The target is a bacterial glyoxalase-like domain-containing protein, or possibly one domain of it, and the binder is a nanobody of 112 residues.

Target sequence: MASAIHSSRDVIIRTDAWAEAVGFYGTVLGLPVTHRSETLVGFETGSFCLYVEKGPEHGPVFDFLVANVQAEKHRLVAAGCVVIEENAAIPHCYLRDPYGVVFNLGKVPAAC

Starting binder: EVQLVESGGGLVQAGGSLRLSCVASGITIRDHAIAWYRQPPGNERDWVATIVGEKTFYADSVKGRFTVSRDNAKNTLYLQMNSLEPEDTATYYCWDLLPDIWGQGTLVTVSS

Predicted complex (target, then binder):
Amino acid sequence: MASAIHSSRDVIIRTDAWAEAVGFYGTVLGLPVTHRSETLVGFETGSFCLYVEKGPEHGPVFDFLVANVQAEKHRLVAAGCVVIEENAAIPHCYLRDPYGVVFNLGKVPAAC
Amino acid sequence: EVQLVESGGGLVQAGGSLRLSCVASGITIRDHAIAWYRQPPGNERDWVATIVGEKTFYADSVKGRFTVSRDNAKNTLYLQMNSLEPEDTATYYCWDLLPDIWGQGTLVTVSS
Repeated sequence: MASAIHSSRDVIIRTDAWAEAVGFYGTVLGLPVTHRSETLVGFETGSFCLYVEKGPEHGPVFDFLVANVQAEKHRLVAAGCVVIEENAAIPHCYLRDPYGVVFNLGKVPAAC
Repeated sequence: EVQLVESGGGLVQAGGSLRLSCVASGITIRDHAIAWYRQPPGNERDWVATIVGEKTFYADSVKGRFTVSRDNAKNTLYLQMNSLEPEDTATYYCWDLLPDIWGQGTLVTVSS
């Protein structure tokens, strides 16, 4: 049973109301910031990290870690998932499962 | 260099009013979520109010008595404090989450 998919601690949203969302999570909810850039802010929530990305509204996206993203993408599409967004440069590979959950396929870090 | 400079603090009797100012330089405050915090003597900093975009948020303890506003032409944030109580005695700070910059603070003392 050593080959089970695991999640990272990351959940991603994207919003065009980015500064407002960042202000809300960082002050109204009071979440500590773990990452800052011009387009992405990460917040610590305790059990997961909430990443708020600048851009057209999307999410939430859970992050599942796999050894081979392309192989898992093909396997999961055959099992009924739909690729909804893919970008090699970022990178990300977002799937929607048959039950409406959206998740990223991320590569397991080599040191893990 | 980003700077925030608070002013307008002073001594006021209970039931009175004060308006605090936070003048920003190095950023355009319209594009940032900026918040007021306060630190009562001998205590931790507490969140007071946030303005971001067209939205404002308030801590329950100040709701209905304090109003946060912004003058984009002057790059200045305001906190109008009405119906002041001795429990409002604190050093008031403004904070810009994105660069993680605090002002120097302005002391408000409310006498009974």

The site is a helical stretch of the target from W18 to V28, together with V33 in a loop and R36 and V41 in strands. Each chain is numbered sequentially, without an antibody numbering scheme, and substitutions are always in the binder. Every structure and binding outcome here comes from a prediction model, and none is measured in an assay.

The first candidate changes A to K at position 33 in CDR1, where alanine only grazes the target's A19 and G23. The complex is predicted to be weaker than that of the starting design. The model cannot place this variant reliably, possibly because a long, charged side chain suits this nonpolar part of the helix poorly.

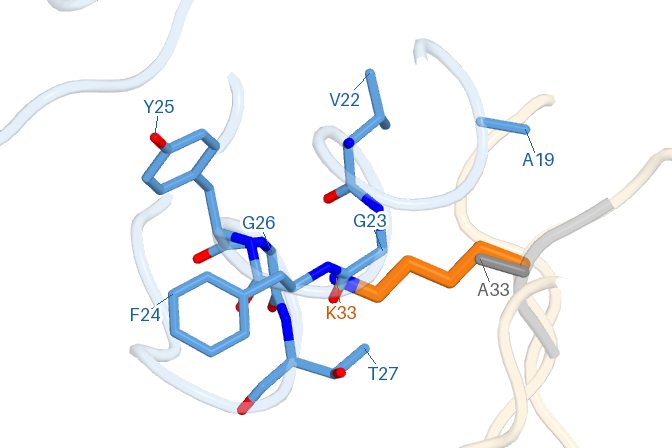
A to K at position 33, overlaid on the earlier pose near target A19, V22 and G23, with the old side chain gray, the new one orange and target residues blue. Only one of the repeated predictions is pictured each time, with dashes for its possible hydrogen bonds; a bond that most other predictions lack is treated as absent in the text.

The next candidate combines F to T at position 57 in CDR2 with L to Y at position 97 in CDR3. F57 rests on the target's F24 and V28, while L97 lies against its V22, G26 and V33 and makes a backbone hydrogen bond to its R36. The model says the pair weakens the interface, and it settles on no clear pose. Lost aromatic surface at 57 or extra bulk at 97 could each be responsible.

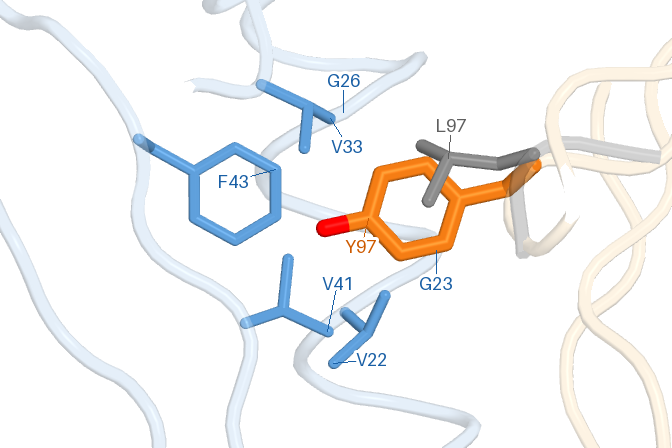
L to Y at position 97, overlaid on the earlier pose near target V22, G26 and V33.

D to S at position 100 replaces a CDR3 aspartate that packs and forms a salt bridge with the target's R36. Binding is expected to stay about level, and the starting design is kept. Serine makes no steady contact, and the binder's L97 loses its backbone bond to R36. Its L98 shifts from the target's W18 onto V33 and R36, which may compensate for the missing salt bridge.

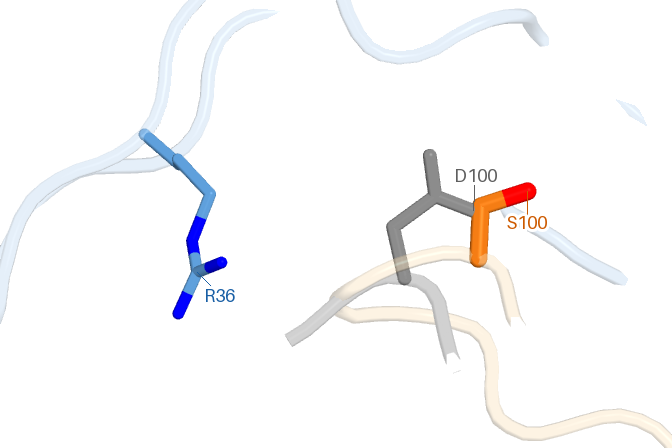
D to S at position 100, with target R36.

Another candidate pairs E to F at position 54 with D to E at position 100. E54 in CDR2 only brushes the target's E20, and D100 is the partner of its R36. This binder is predicted to stick less well than the best design so far. Its placement is uncertain, so neither the new ring nor the longer acid can be singled out.

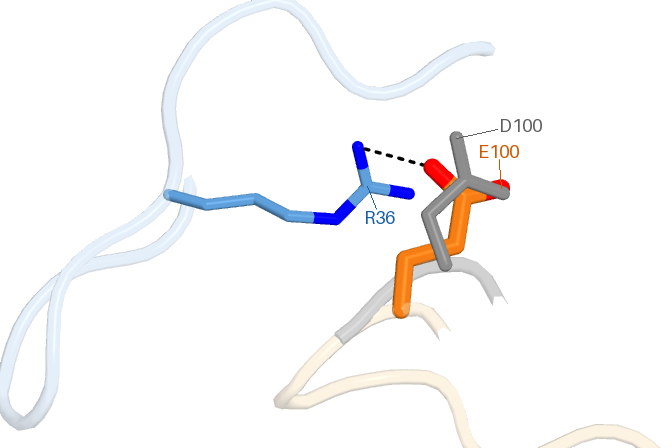
D to E at position 100, with target R36.

T to N at position 50 alters the CDR2 residue that hydrogen bonds to the target's T27. Predicted affinity falls. No dependable pose emerges, but asparagine, although polar, may hold its bonding groups at the wrong distance to replace the threonine hydroxyl.

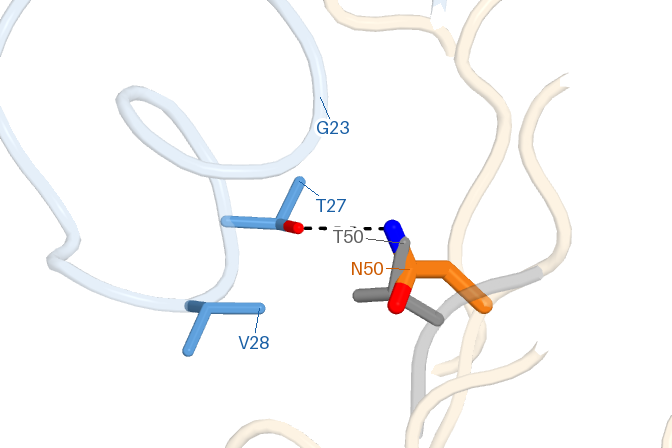
T to N at position 50, with target G23, T27 and V28.

The next candidate makes A to S at position 33, T to A at 50, F to V at 57 and L to W at 97. The old residues meet the target at A19 and G23 (lightly), at T27, at F24 and V28, and around V22 and V33, respectively. The variant shows reduced binding in the model. With no trustworthy pose, the lost hydroxyl, the smaller residue at 57 and the bulky tryptophan all remain suspects.

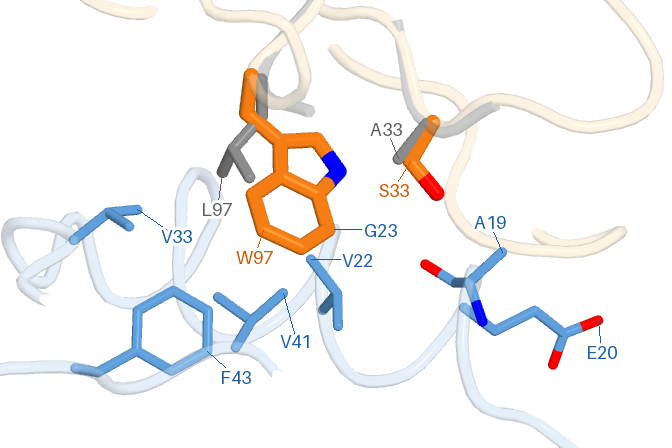
L to W at position 97 and A to S at 33, overlaid on the earlier pose near target A19, V22, G23 and V33.

A to M at position 35, W to P at 95, L to G at 97 and D to K at 100 come together. A35 and W95 lie against the target's T27, L97 covers its V22, G26 and V33, and D100 pairs with its R36. The computed complex is weaker than that of the best design so far, and its geometry is unresolved. Proline and glycine remove packing surface and could reshape CDR3, while lysine brings a like charge toward the arginine.

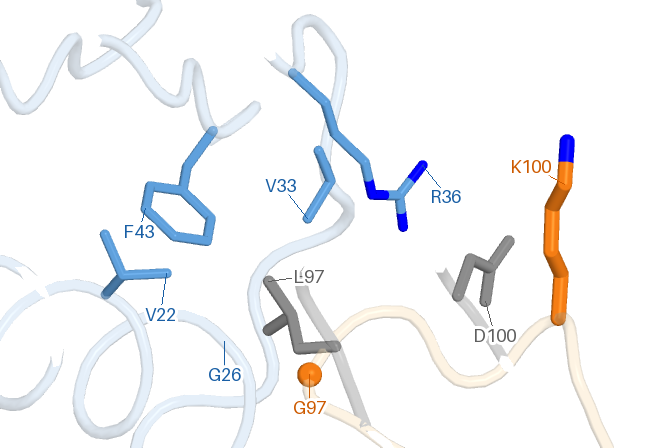
L to G at position 97 and D to K at 100, overlaid on the earlier pose near target V22, V33 and R36.

A to Q at position 35 and L to D at 97 replace the alanine on the target's T27 and the leucine on its V22, G26 and V33. The model predicts a weaker interface and offers no firm pose. Burying a carboxylate among valines is probably costly, though glutamine may also crowd T27.

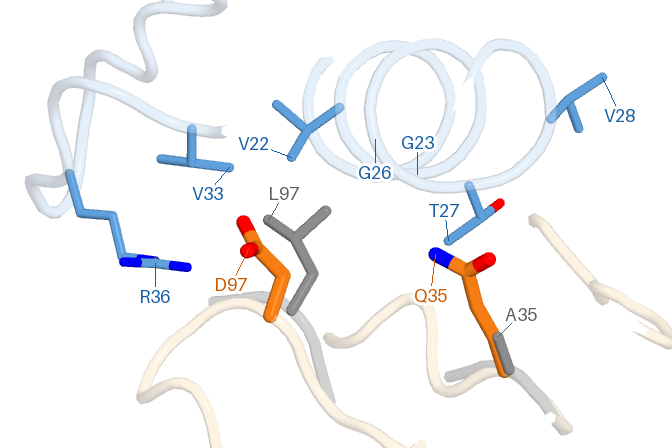
L to D at position 97 and A to Q at 35, overlaid on the earlier pose near target V22, T27 and V33.

L to V at position 97 shortens the side chain on that same target patch and keeps it hydrophobic. Binding is expected to decrease. The pose is again uncertain, but this substitution comes alone, which suggests that the patch needs the reach and shape of leucine as well as its nonpolar character.

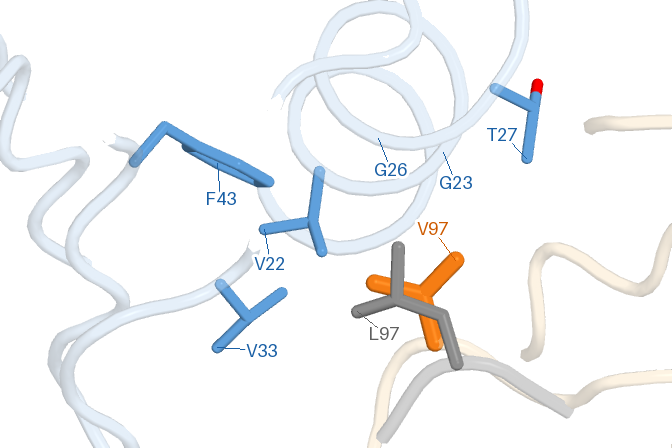
L to V at position 97, with target V22, G26 and V33.

A to F at position 33 puts a ring where alanine skims the target's A19 and G23. This binder is predicted to hold the target less well than the best design so far. The model cannot seat it with confidence, perhaps because a rigid ring is too large for the space beside the helix.

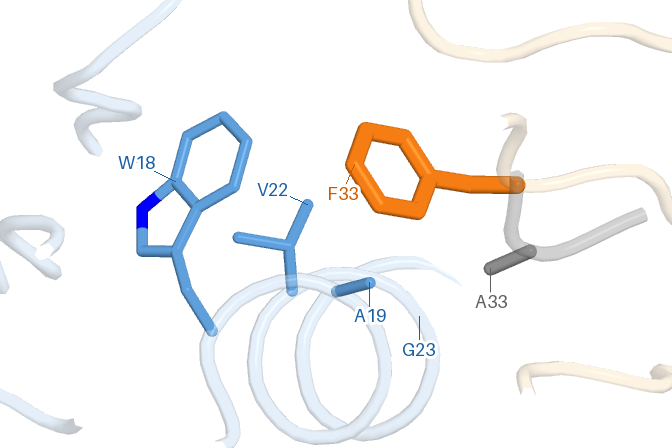
A to F at position 33, with target W18, A19, V22 and G23.

The next candidate takes A to I at position 33 and E to R at position 54, replacing residues that lightly touch the target's A19 and G23 and its E20, respectively. Predicted affinity improves greatly, and this becomes the best design so far. I33 packs against the target's A19 and V22, plausibly filling space that alanine leaves empty. R54 still only brushes E20, so the contacts point toward isoleucine, although the charge reversal could contribute.

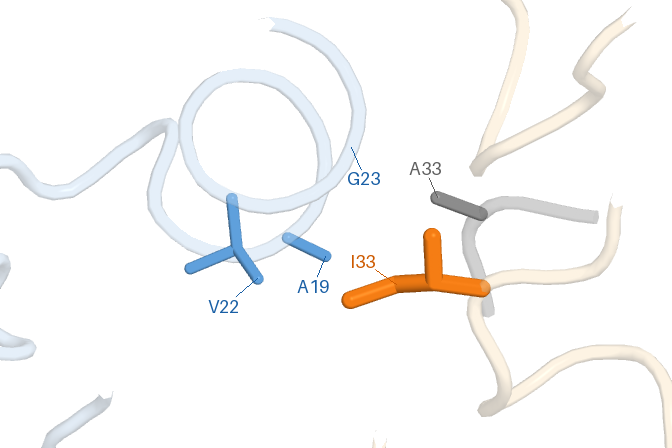
A to I at position 33, with target A19, V22 and G23.

I to A at position 33 and L to S at 97 shrink the residues that cover the target's A19, V22 and V33. The variant shows a large drop in modelled binding, and both substitutions are discarded. No reliable pose remains, probably because V22 loses nonpolar cover from both loops at once.

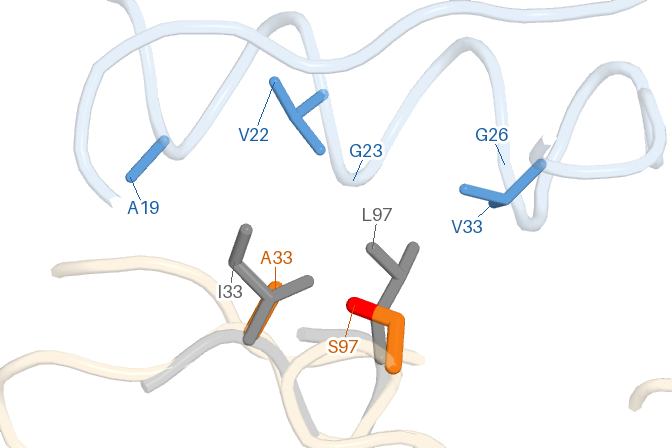
L to S at position 97 and I to A at 33, overlaid on the earlier pose near target A19, V22 and V33.

F to W at position 57 enlarges the ring lying on the target's F24 and V28. The complex is predicted to be tighter, making this the best design so far. Tryptophan keeps those contacts and also reaches the target's E20. Its broader ring system likely covers more of the helix face.

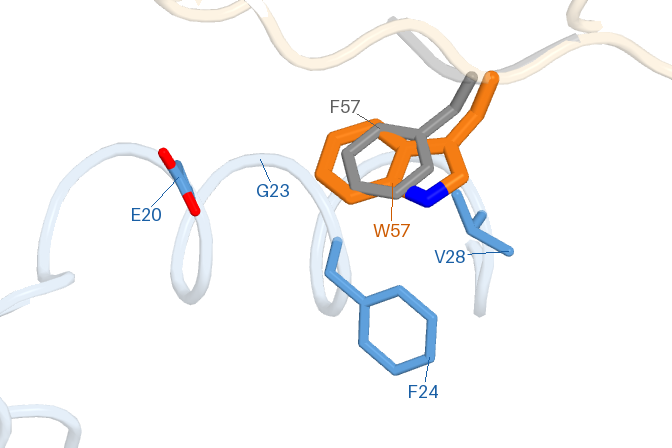
F to W at position 57, with target E20, G23, F24 and V28.

R to G at position 54 removes a side chain that now has no steady contact with the target. The model leaves the interface about as strong as before, and arginine stays. Glycine just grazes the target's E20. The positive charge appears dispensable, which supports I33 as the main source of the gain when positions 33 and 54 change together.

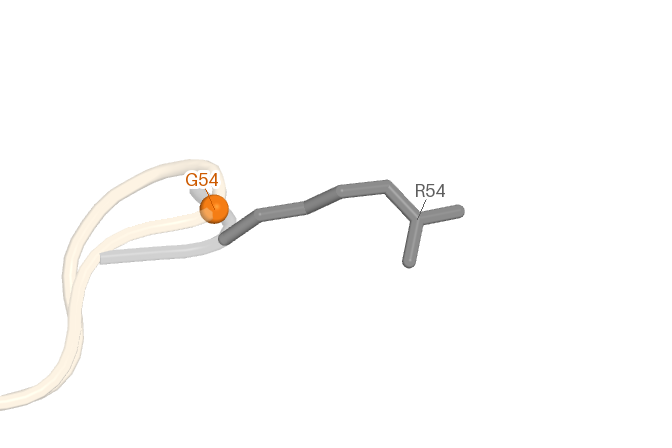
R to G at position 54, with no target residue close enough to be drawn.

T to S at position 50 comes with K to N at position 55. T50 both bonds to and packs against the target's T27, and K55 rests on its E20. Binding is expected to decrease relative to the best design so far. S50 keeps the hydrogen bond but loses the packing, while N55 stays on E20 and gains a hydrogen bond to it. Losing the threonine methyl group, the lysine charge or both may outweigh that new bond.

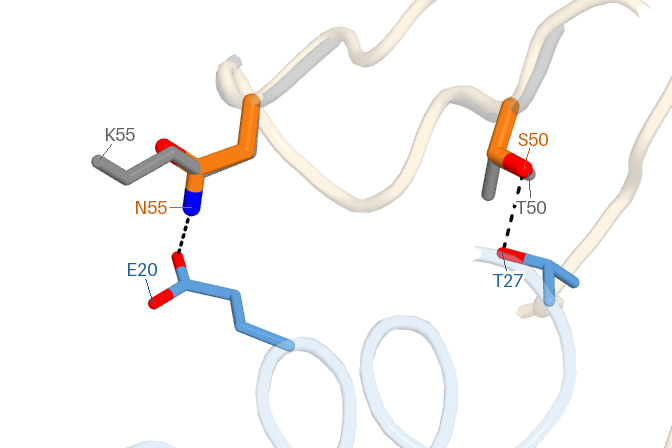
T to S at position 50 and K to N at 55, with target E20 and T27.

Another candidate makes T to I at position 28, I to M at 34, A to S at 35 and P to T at 99. Of these binder residues only A35 now touches the target, lightly, at T27. The binder is predicted to stick better, and all four substitutions pass into the best design so far. S35 still only skims T27 and the others make no steady contact, though the binder's W57 now also packs on the target's G23. The contacts do not really explain the gain, which might come from a change in how the loops sit.

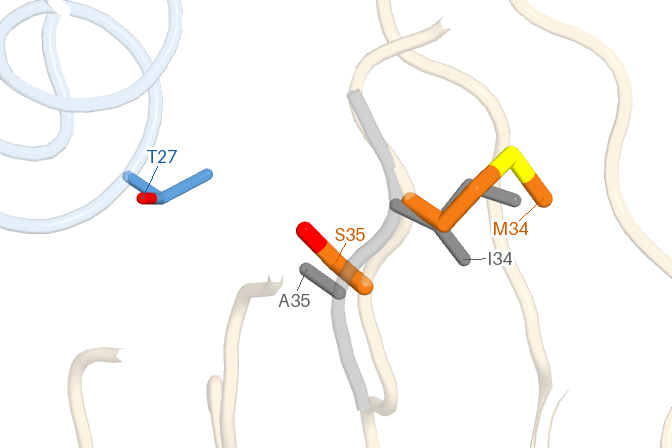
A to S at position 35 and I to M at 34, with target T27.

D to E at position 100, this time alone, lengthens the acid paired with the target's R36. Predicted affinity is reduced, so aspartate stays. Glutamate keeps the salt bridge and also touches the target's V33, while the backbone bond to R36 moves from the binder's L97 to its L98. The extra length may push CDR3 into a less favorable position despite the added contact.

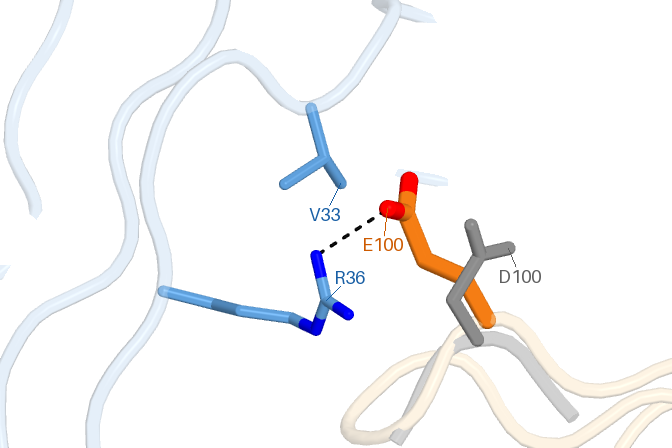
D to E at position 100, with target V33 and R36.

The next candidate combines I to T at position 33, V to E at 52, W to Y at 95 and L to M at 98. I33 covers the target's A19, V22 and G23, V52 sits on its A19 and E20, W95 grazes its T27 and R36, and L98 lies on its W18. The variant shows far weaker predicted binding, with no credible pose. A more polar residue at 33 and an acid beside the target's E20 are plausible causes, but neither is isolated.

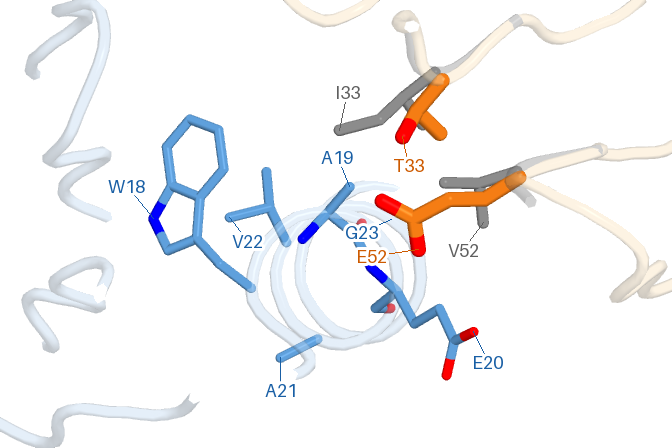
I to T at position 33 and V to E at 52, overlaid on the earlier pose near target A19, E20, V22 and G23.

The best design overall carries I28, I33, M34, S35, R54, W57 and T99. It is predicted to bind far better than the starting design, and its modelled interface is confident.

Final binder: EVQLVESGGGLVQAGGSLRLSCVASGIIIRDHIMSWYRQPPGNERDWVATIVGRKTWYADSVKGRFTVSRDNAKNTLYLQMNSLEPEDTATYYCWDLLTDIWGQGTLVTVSS

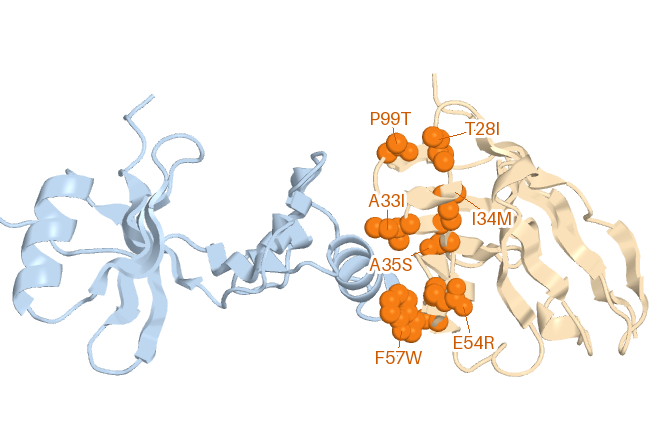
The whole final complex, with the target pale blue, the binder pale orange and the side chains that differ from the start as orange spheres.

For this target, the predictions favor closely fitted nonpolar side chains along the helix. Binder position 33 does best with isoleucine against the target's A19, V22 and G23, whereas lysine and phenylalanine both fall below alanine. Position 57 favors tryptophan across the target's E20, G23, F24 and V28. Position 97 favors leucine on the target's V22, G26 and V33, and every candidate replacing it fares worse, though only valine is tried alone. The binder's framework W47 on target T27 and V28, its V52 on A19 and E20, and its L98 on W18 complete the packing, but none is tested separately.

Among the polar positions, the predictions favor keeping threonine at 50 to bond with and pack on the target's T27 and, less certainly, lysine at 55 beside its E20. Aspartate at 100 suits the target's R36 better than glutamate does, yet serine does about as well in the starting design, so the salt bridge looks optional. Position 54 tolerates losing its side chain. The predictions argue against charges or oversized rings at 33 and 97, against shrinking the residues that cover the target's V22, and against assuming that an added contact means tighter binding.